# Minibinder substitutions against methylated-DNA--protein-cysteine methyltransferase

An arginine projects from a helix of the target, the DNA repair protein methylated-DNA--protein-cysteine methyltransferase. Small alanines and glycines follow it along the helix, and further basic residues lie nearby. A 93-residue helical minibinder is modelled against this site. All structures and effects on binding described here are computed, not measured.

Target sequence: MRLFFKYMPSPVGVLRLVAHDQALVAVLWENENPKRVRLAELVEQNQHPILLETEKQLSEYFSAKRQIFDLPLDFAGTDFQKQVWQALLQIPFGETRSYKDIALQIGNVKAVRAVGAANGKNPISIIAPCHRVVGANGKLVGFAGGLDNKDILLKLEKIAD

Starting binder: LSPEERAELERLLREAEDEADRRFYELFDRVRSSSSDEVWDRLDEALDALEVWLKSEDLEEYVRDFLAWAAAIAELRRAVEEDEARRAASDSQ

In silico complex, binder last:
Amino acid sequence: MRLFFKYMPSPVGVLRLVAHDQALVAVLWENENPKRVRLAELVEQNQHPILLETEKQLSEYFSAKRQIFDLPLDFAGTDFQKQVWQALLQIPFGETRSYKDIALQIGNVKAVRAVGAANGKNPISIIAPCHRVVGANGKLVGFAGGLDNKDILLKLEKIAD
Amino acid sequence: LSPEERAELERLLREAEDEADRRFYELFDRVRSSSSDEVWDRLDEALDALEVWLKSEDLEEYVRDFLAWAAAIAELRRAVEEDEARRAASDSQ
Repeated sequence: MRLFFKYMPSPVGVLRLVAHDQALVAVLWENENPKRVRLAELVEQNQHPILLETEKQLSEYFSAKRQIFDLPLDFAGTDFQKQVWQALLQIPFGETRSYKDIALQIGNVKAVRAVGAANGKNPISIIAPCHRVVGANGKLVGFAGGLDNKDILLKLEKIAD
Repeated sequence: LSPEERAELERLLREAEDEADRRFYELFDRVRSSSSDEVWDRLDEALDALEVWLKSEDLEEYVRDFLAWAAAIAELRRAVEEDEARRAASDSQ
């Protein structure tokens, strides 16, 4: 499947937006390790309609004009990883959940460590809001974008003052 | 098992799980620093083993799958430590 990308400047660094013909596949950090989210070869396409709409909605989010994203998403991963990433989409803007909360939501209370790992492997950062998950242990997987960027996102949403 | 024996077994299992959790948390943070294909492959293998353990349905499966996951974590730790040693050697030329 052909993957297309564009760069987008942002308050959390230069993001790389990745889509195929029908959906957004990834939002990657500036300092992204390419092994965290394994993707096929990417072709730069700055006029791709999904990438342009993603950039528009992210710009609105960073300007505090958008709280809810309306984009087609295609998560690639294991069935468990997808359950976690789908659960992230249910966390409202300005709220947080613990890893335990997510494990309970997907119906597997022993899955807390696996939830944290899946959160750290989230391919569609910000839009699937992995930054809104905090743990009692605080650091199962850390934050792929770095703790400074997590703090920026949480402050934007008025969670961390 | 007597009530006392069952309570002791449950305590030991919780301690083993807590220790495994702490080791996994530590290793996952260190993987983010690595450009090593082996380190990231071992992480994926450890996550696969974890998902198998999460599906265990009885005590025998639980113990077997927990031990397999613990072994995968040990292999991940080895790969992470070897990668860090290689990087440290390069930095100290």

## Trial 1: Asp29Arg, Leu43Phe and Leu50Ala

How do these three substitutions fare together?

Result: The variant ranks worse than the start, which remains the running best. Leu50 originally rests against target Arg113 and Ala114, while the other two positions make little or no contact. The variant cannot be placed reliably, and no single cause can be isolated.

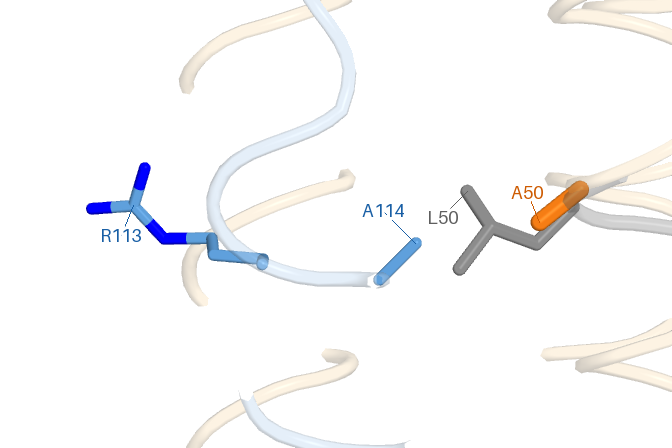
Leu50Ala beside target Arg113 and Ala114, with the old side chain gray, the new one orange and target residues blue. Dashes in these pictures mark polar contacts in a single prediction; the description keeps to bonds found in a majority of the models.

## Trial 2: Phe28Gly

What happens when this aromatic ring is removed?

Result: Phe28Gly scores above the start and becomes the running best. Phenylalanine lies against target Gly120 and Val141, whereas glycine only grazes target Leu140 and Val141. These reduced contacts do not explain the gain.

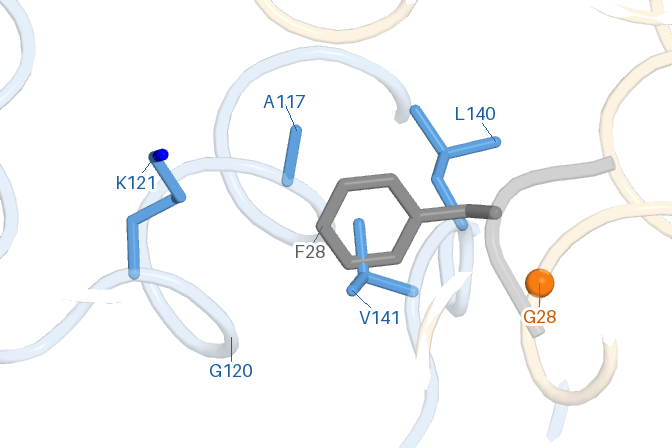
Phe28Gly with target Gly120, Leu140 and Val141.

## Trial 3: Leu47Asp

How does an acid compare with leucine here?

Result: Leu47Asp ranks better and is carried forward with Gly28. Nonpolar contact with target Ala117 and Lys121 gives way to a salt bridge with that lysine. Pairing its charge probably suits this spot better than merely covering it.

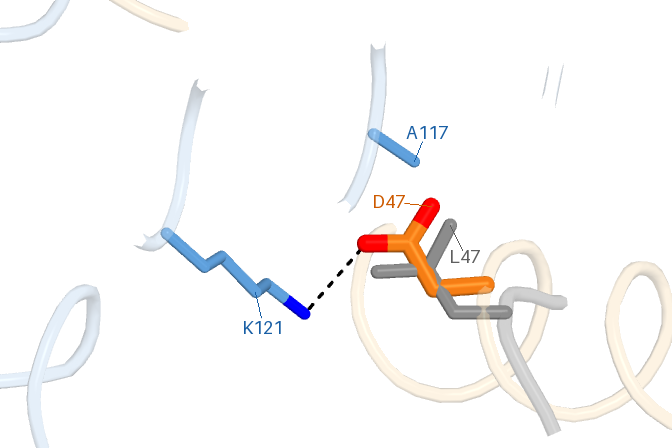
Leu47Asp with target Ala117 and Lys121.

## Trial 4: Glu51Asp

What does shortening this acid do?

Result: The variant scores below the running best and is set aside. Glutamate hydrogen-bonds to target Thr78 and touches target Phe80. In a shifted pose, aspartate instead bonds to the backbone of target Asp79 and Phe80, close to Asp79's negative charge. Repulsion may count against it in this setting, but contacts also change elsewhere.

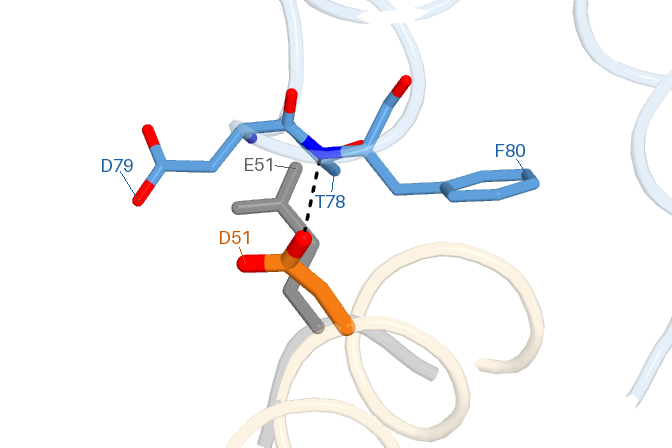
Glu51Asp with target Thr78, Asp79 and Phe80, the old binder laid onto the new pose.

## Trial 5: Tyr25Asn, Glu51Asp and Leu54Tyr

What if two other substitutions accompany the shorter acid?

Result: The combination ranks far worse. In the running best, Tyr25 meets target Val141, Glu51 bonds to target Thr78, and Leu54 sits against target Phe80, Lys110 and Ala111. The variant has no dependable pose to show which change matters.

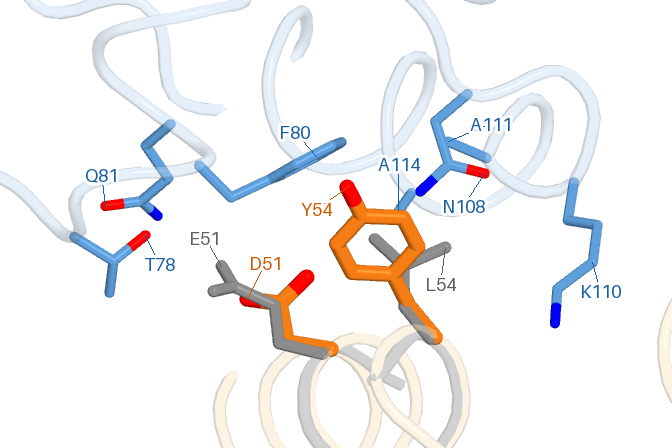
Leu54Tyr and Glu51Asp overlaid on the earlier pose, near target Thr78, Phe80, Lys110 and Ala111.

## Trial 6: Leu43Glu

How does an acid fare at position 43?

Result: Leu43Glu is expected to hurt greatly. Leucine leans on target Lys121, which glutamate hardly reaches, and binder Glu51 loses contact with target Phe80. The substitution seems to give up packing without earning a salt bridge.

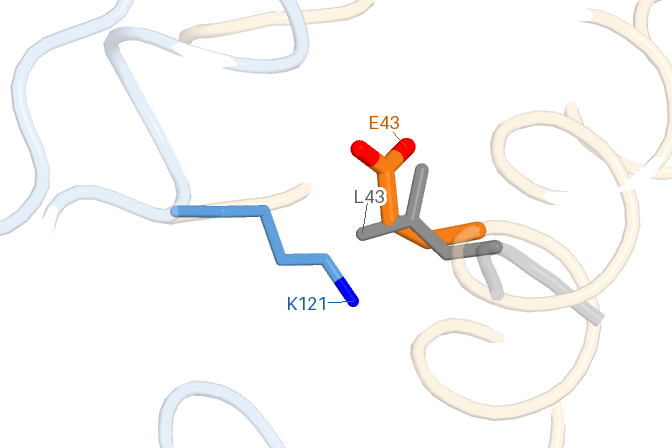
Leu43Glu with target Lys121.

## Trial 7: Ser35Glu

What does a negative charge do in the binder's loop?

Result: It ranks about the same, so the running best keeps serine. Both side chains only brush target Asn33, which fits a peripheral position.

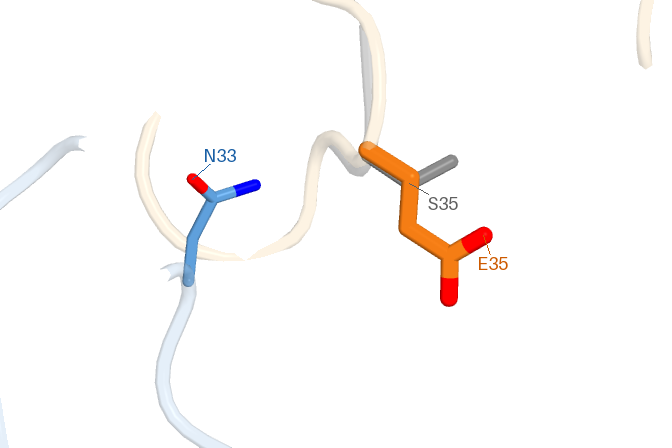
Ser35Glu with target Asn33.

## Trial 8: Asp37Thr

How does threonine compare with this aspartate?

Result: Asp37Thr scores below the running best. Both residues touch target Lys35, so the contacts leave the drop unexplained, though losing a negative charge beside lysine may contribute.

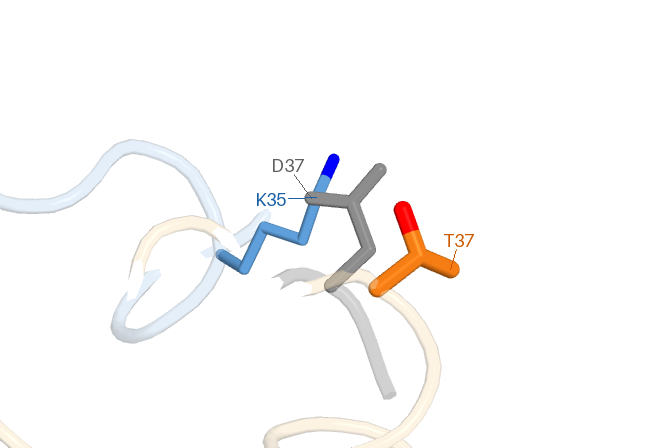
Asp37Thr with target Lys35.

## Trial 9: Leu50Lys

What follows when this leucine becomes lysine?

Result: The variant ranks far worse. Leucine nestles against target Arg113 and Ala114, but with lysine the binder's placement is uncertain. A positive charge plausibly suits neither the nonpolar contact nor the neighboring arginine.

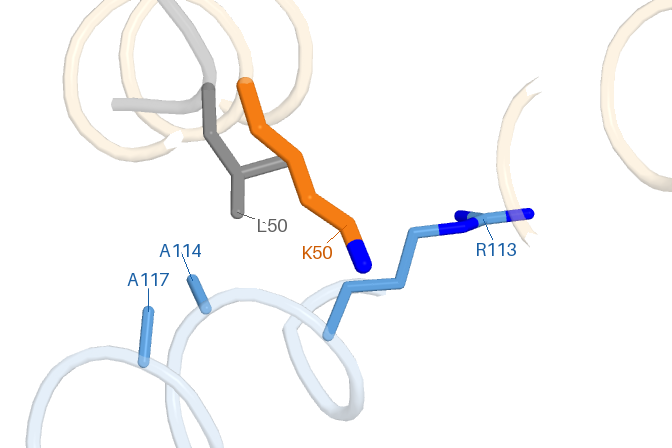
Leu50Lys overlaid on the earlier pose, with target Arg113, Ala114 and Ala117.

## Trial 10: Asp44Gln

How does a neutral amide fare in place of this acid?

Result: Asp44Gln scores far below the running best. Salt bridges to target Arg38 and Lys121 are replaced by a hydrogen bond to the lysine, suggesting that polarity cannot stand in for charge here.

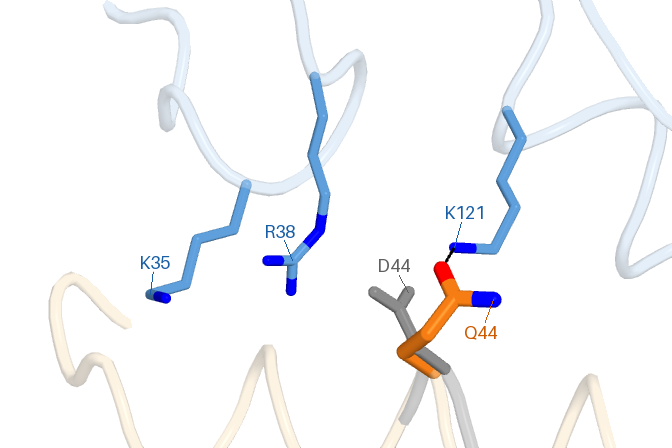
Asp44Gln with target Lys35, Arg38 and Lys121.

## Trial 11: Tyr25Val, Asp47Tyr and Trp53Gln

What comes of redistributing the aromatic side chains?

Result: This set is expected to hurt substantially. It replaces Tyr25 against target Val141, Asp47 paired with target Lys121, and Trp53 against target Arg113. No reliable arrangement emerges, and any of the three could be responsible.

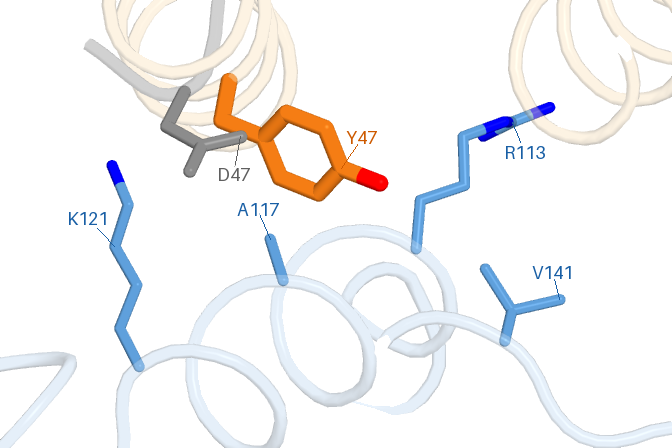
Asp47Tyr overlaid on the earlier pose, with target Arg113, Ala117, Lys121 and Val141.

## Trial 12: Ser34His

What does a larger residue do at this loop position?

Result: Ser34His ranks far worse. Serine only skims target Asn33, and the histidine variant lacks a trustworthy pose. The contacts offer no explanation, although the loop may need a small residue.

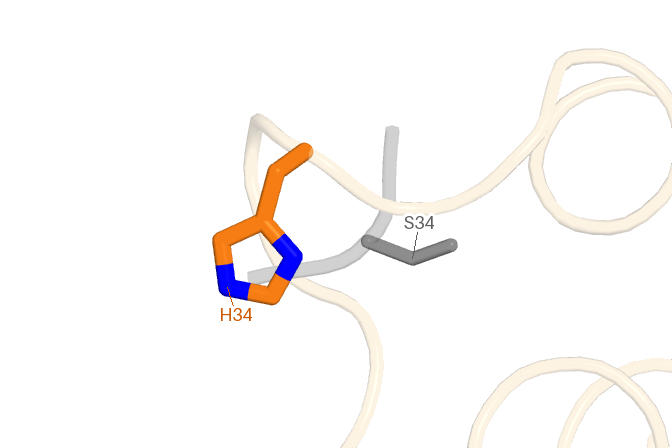
Ser34His overlaid on the earlier pose, with no target residue near enough to draw.

## Trial 13: Asp21Leu, Arg32Met and Leu43Glu

What if two charges are removed and another is added?

Result: The variant scores far below the running best. Beforehand, Asp21 forms a salt bridge with target Arg113, Arg32 touches target Gly142, and Leu43 meets target Lys121. Afterward, the binder cannot be positioned with confidence. Leu43Glu is costly alone, so the others' roles remain unclear.

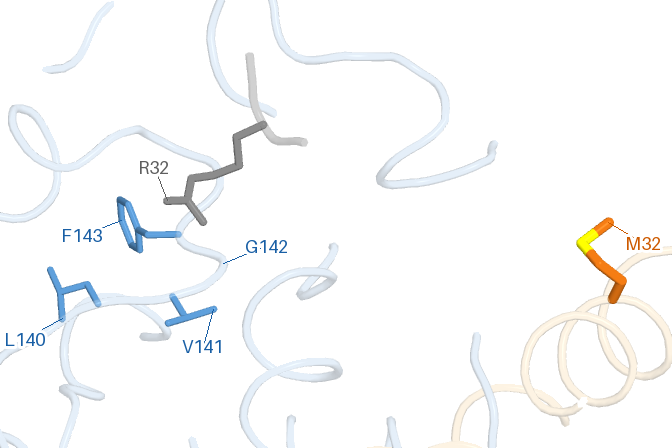
Arg32Met overlaid on the earlier pose, with target Leu140, Val141, Gly142 and Phe143.

## Trial 14: Trp40Thr

How does a small polar residue compare with tryptophan?

Result: Trp40Thr is expected to hurt severely. Tryptophan spreads across target Asn33, Lys35 and Arg36, whereas the threonine variant finds no convincing placement. The broad ring probably anchors the binder to this target loop.

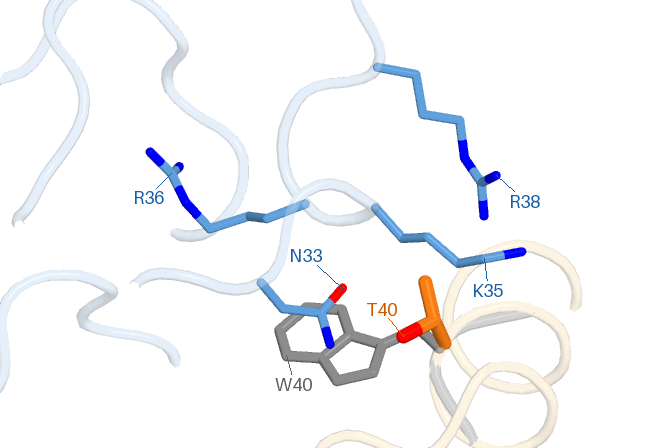
Trp40Thr overlaid on the earlier pose, with target Asn33, Lys35, Arg36 and Arg38.

## Trial 15: Asp21Glu, Asp47Gln and Leu50Ala

How do a longer acid, an amide and an alanine combine?

Result: Together they rank far worse. The original aspartates pair with target Arg113 and Lys121, and Leu50 contacts target Arg113 and Ala114. The new pose is too uncertain to interpret, and the three effects cannot be separated.

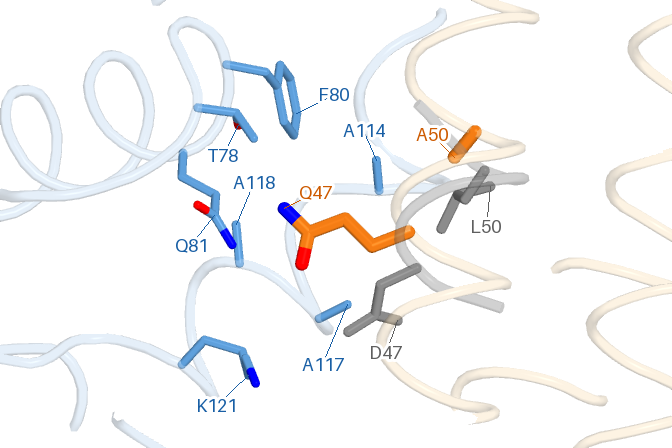
Asp47Gln and Leu50Ala with target Phe80, Ala114, Ala117 and Lys121.

## Trial 16: Asp44Gly

What happens without a side chain at position 44?

Result: Asp44Gly scores far below the running best. The salt bridges to target Arg38 and Lys121 vanish, and glycine makes no lasting contact. As with glutamine, lost charge is the likely cause.

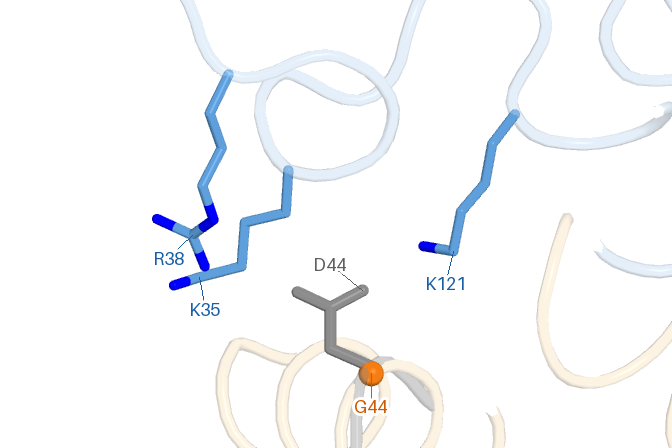
Asp44Gly with target Lys35, Arg38 and Lys121.

## Trial 17: Gly28Phe, Asp29Glu and Glu51Asp

What if phenylalanine returns while two acids change length?

Result: The combination ranks far better and becomes the running best. Positions 28 and 29 previously lack steady contacts; now Phe28 covers target Ala117, Gly120 and Lys121, and Glu29 grazes target Gly142. Asp51 trades glutamate's hydrogen bond to target Thr78 for bonds to the backbone of target Asp79 and Phe80. The pose shifts, and binder Asp21 gains hydrogen bonds to the backbone of target Val112 and Arg113.

No substitution earns the credit alone. Glu51Asp by itself ranks worse, and removing Phe28 ranks better when Leu47 is present, so their effects appear to depend on their neighbors.

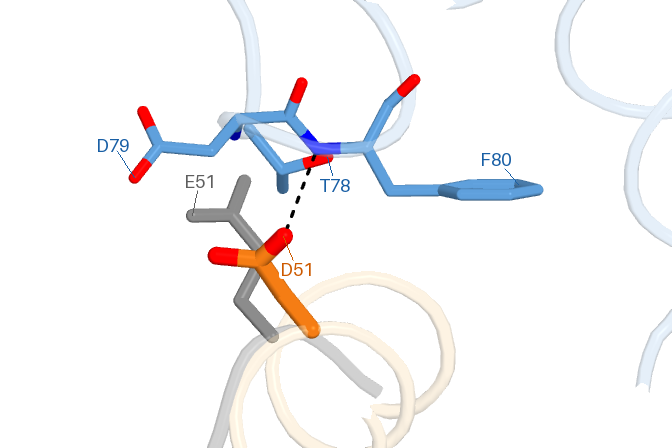
Glu51Asp with target Thr78, Asp79 and Phe80, the old binder laid onto the new pose.

## Trial 18: Leu50Arg

How does arginine fare at position 50 in the shifted pose?

Result: Leu50Arg scores far below the running best and is dropped. Arginine keeps leucine's contact with target Phe80 and also reaches target Ala114. However, binder Phe24 loses that alanine, Tyr25 loses its packing against target Tyr99, and Arg32 loses its hydrogen bond to the backbone of target Gly142. As with lysine, a long positive side chain seems to disturb the wider fit.

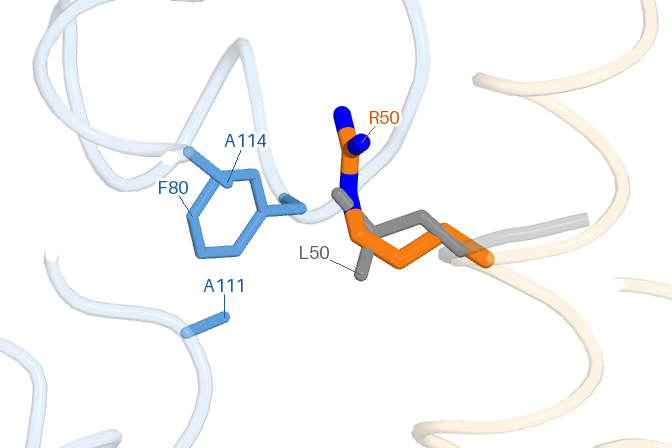
Leu50Arg with target Phe80, Ala111 and Ala114.

## The overall best design

The design from trial 17 ranks far better than the start and has a confidently predicted interface. Its net substitutions are Asp29Glu, Leu47Asp and Glu51Asp.

Final binder: LSPEERAELERLLREAEDEADRRFYELFERVRSSSSDEVWDRLDEADDALDVWLKSEDLEEYVRDFLAWAAAIAELRRAVEEDEARRAASDSQ

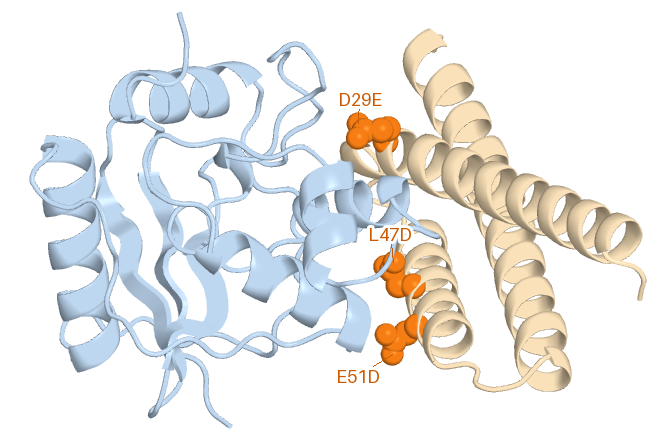
The final complex, with the target pale blue, the binder pale orange, and the Asp29Glu, Leu47Asp and Glu51Asp side chains as orange spheres.

## What does this target want from a binder?

The predictions favor acids at binder positions 44 and 47, facing target Lys121, and at 37, beside target Lys35. They also favor a broad aromatic ring at 40 and nonpolar side chains at 43 and 50. Binder Asp21 engages target Arg113, while Phe24, Tyr25 and Phe28 cover the small residues of that target helix, though their individual value is less certain. Phe28, Glu29 and Asp51 are favored as a set alongside Asp47.

The models argue against positive charge at binder position 50, neutral residues at 44, shrinking Trp40 and histidine at 34. Nor is a nearby lysine reason enough to add an acid: Asp47 forms a salt bridge and is expected to help, while Glu43 forms none and is expected to hurt greatly.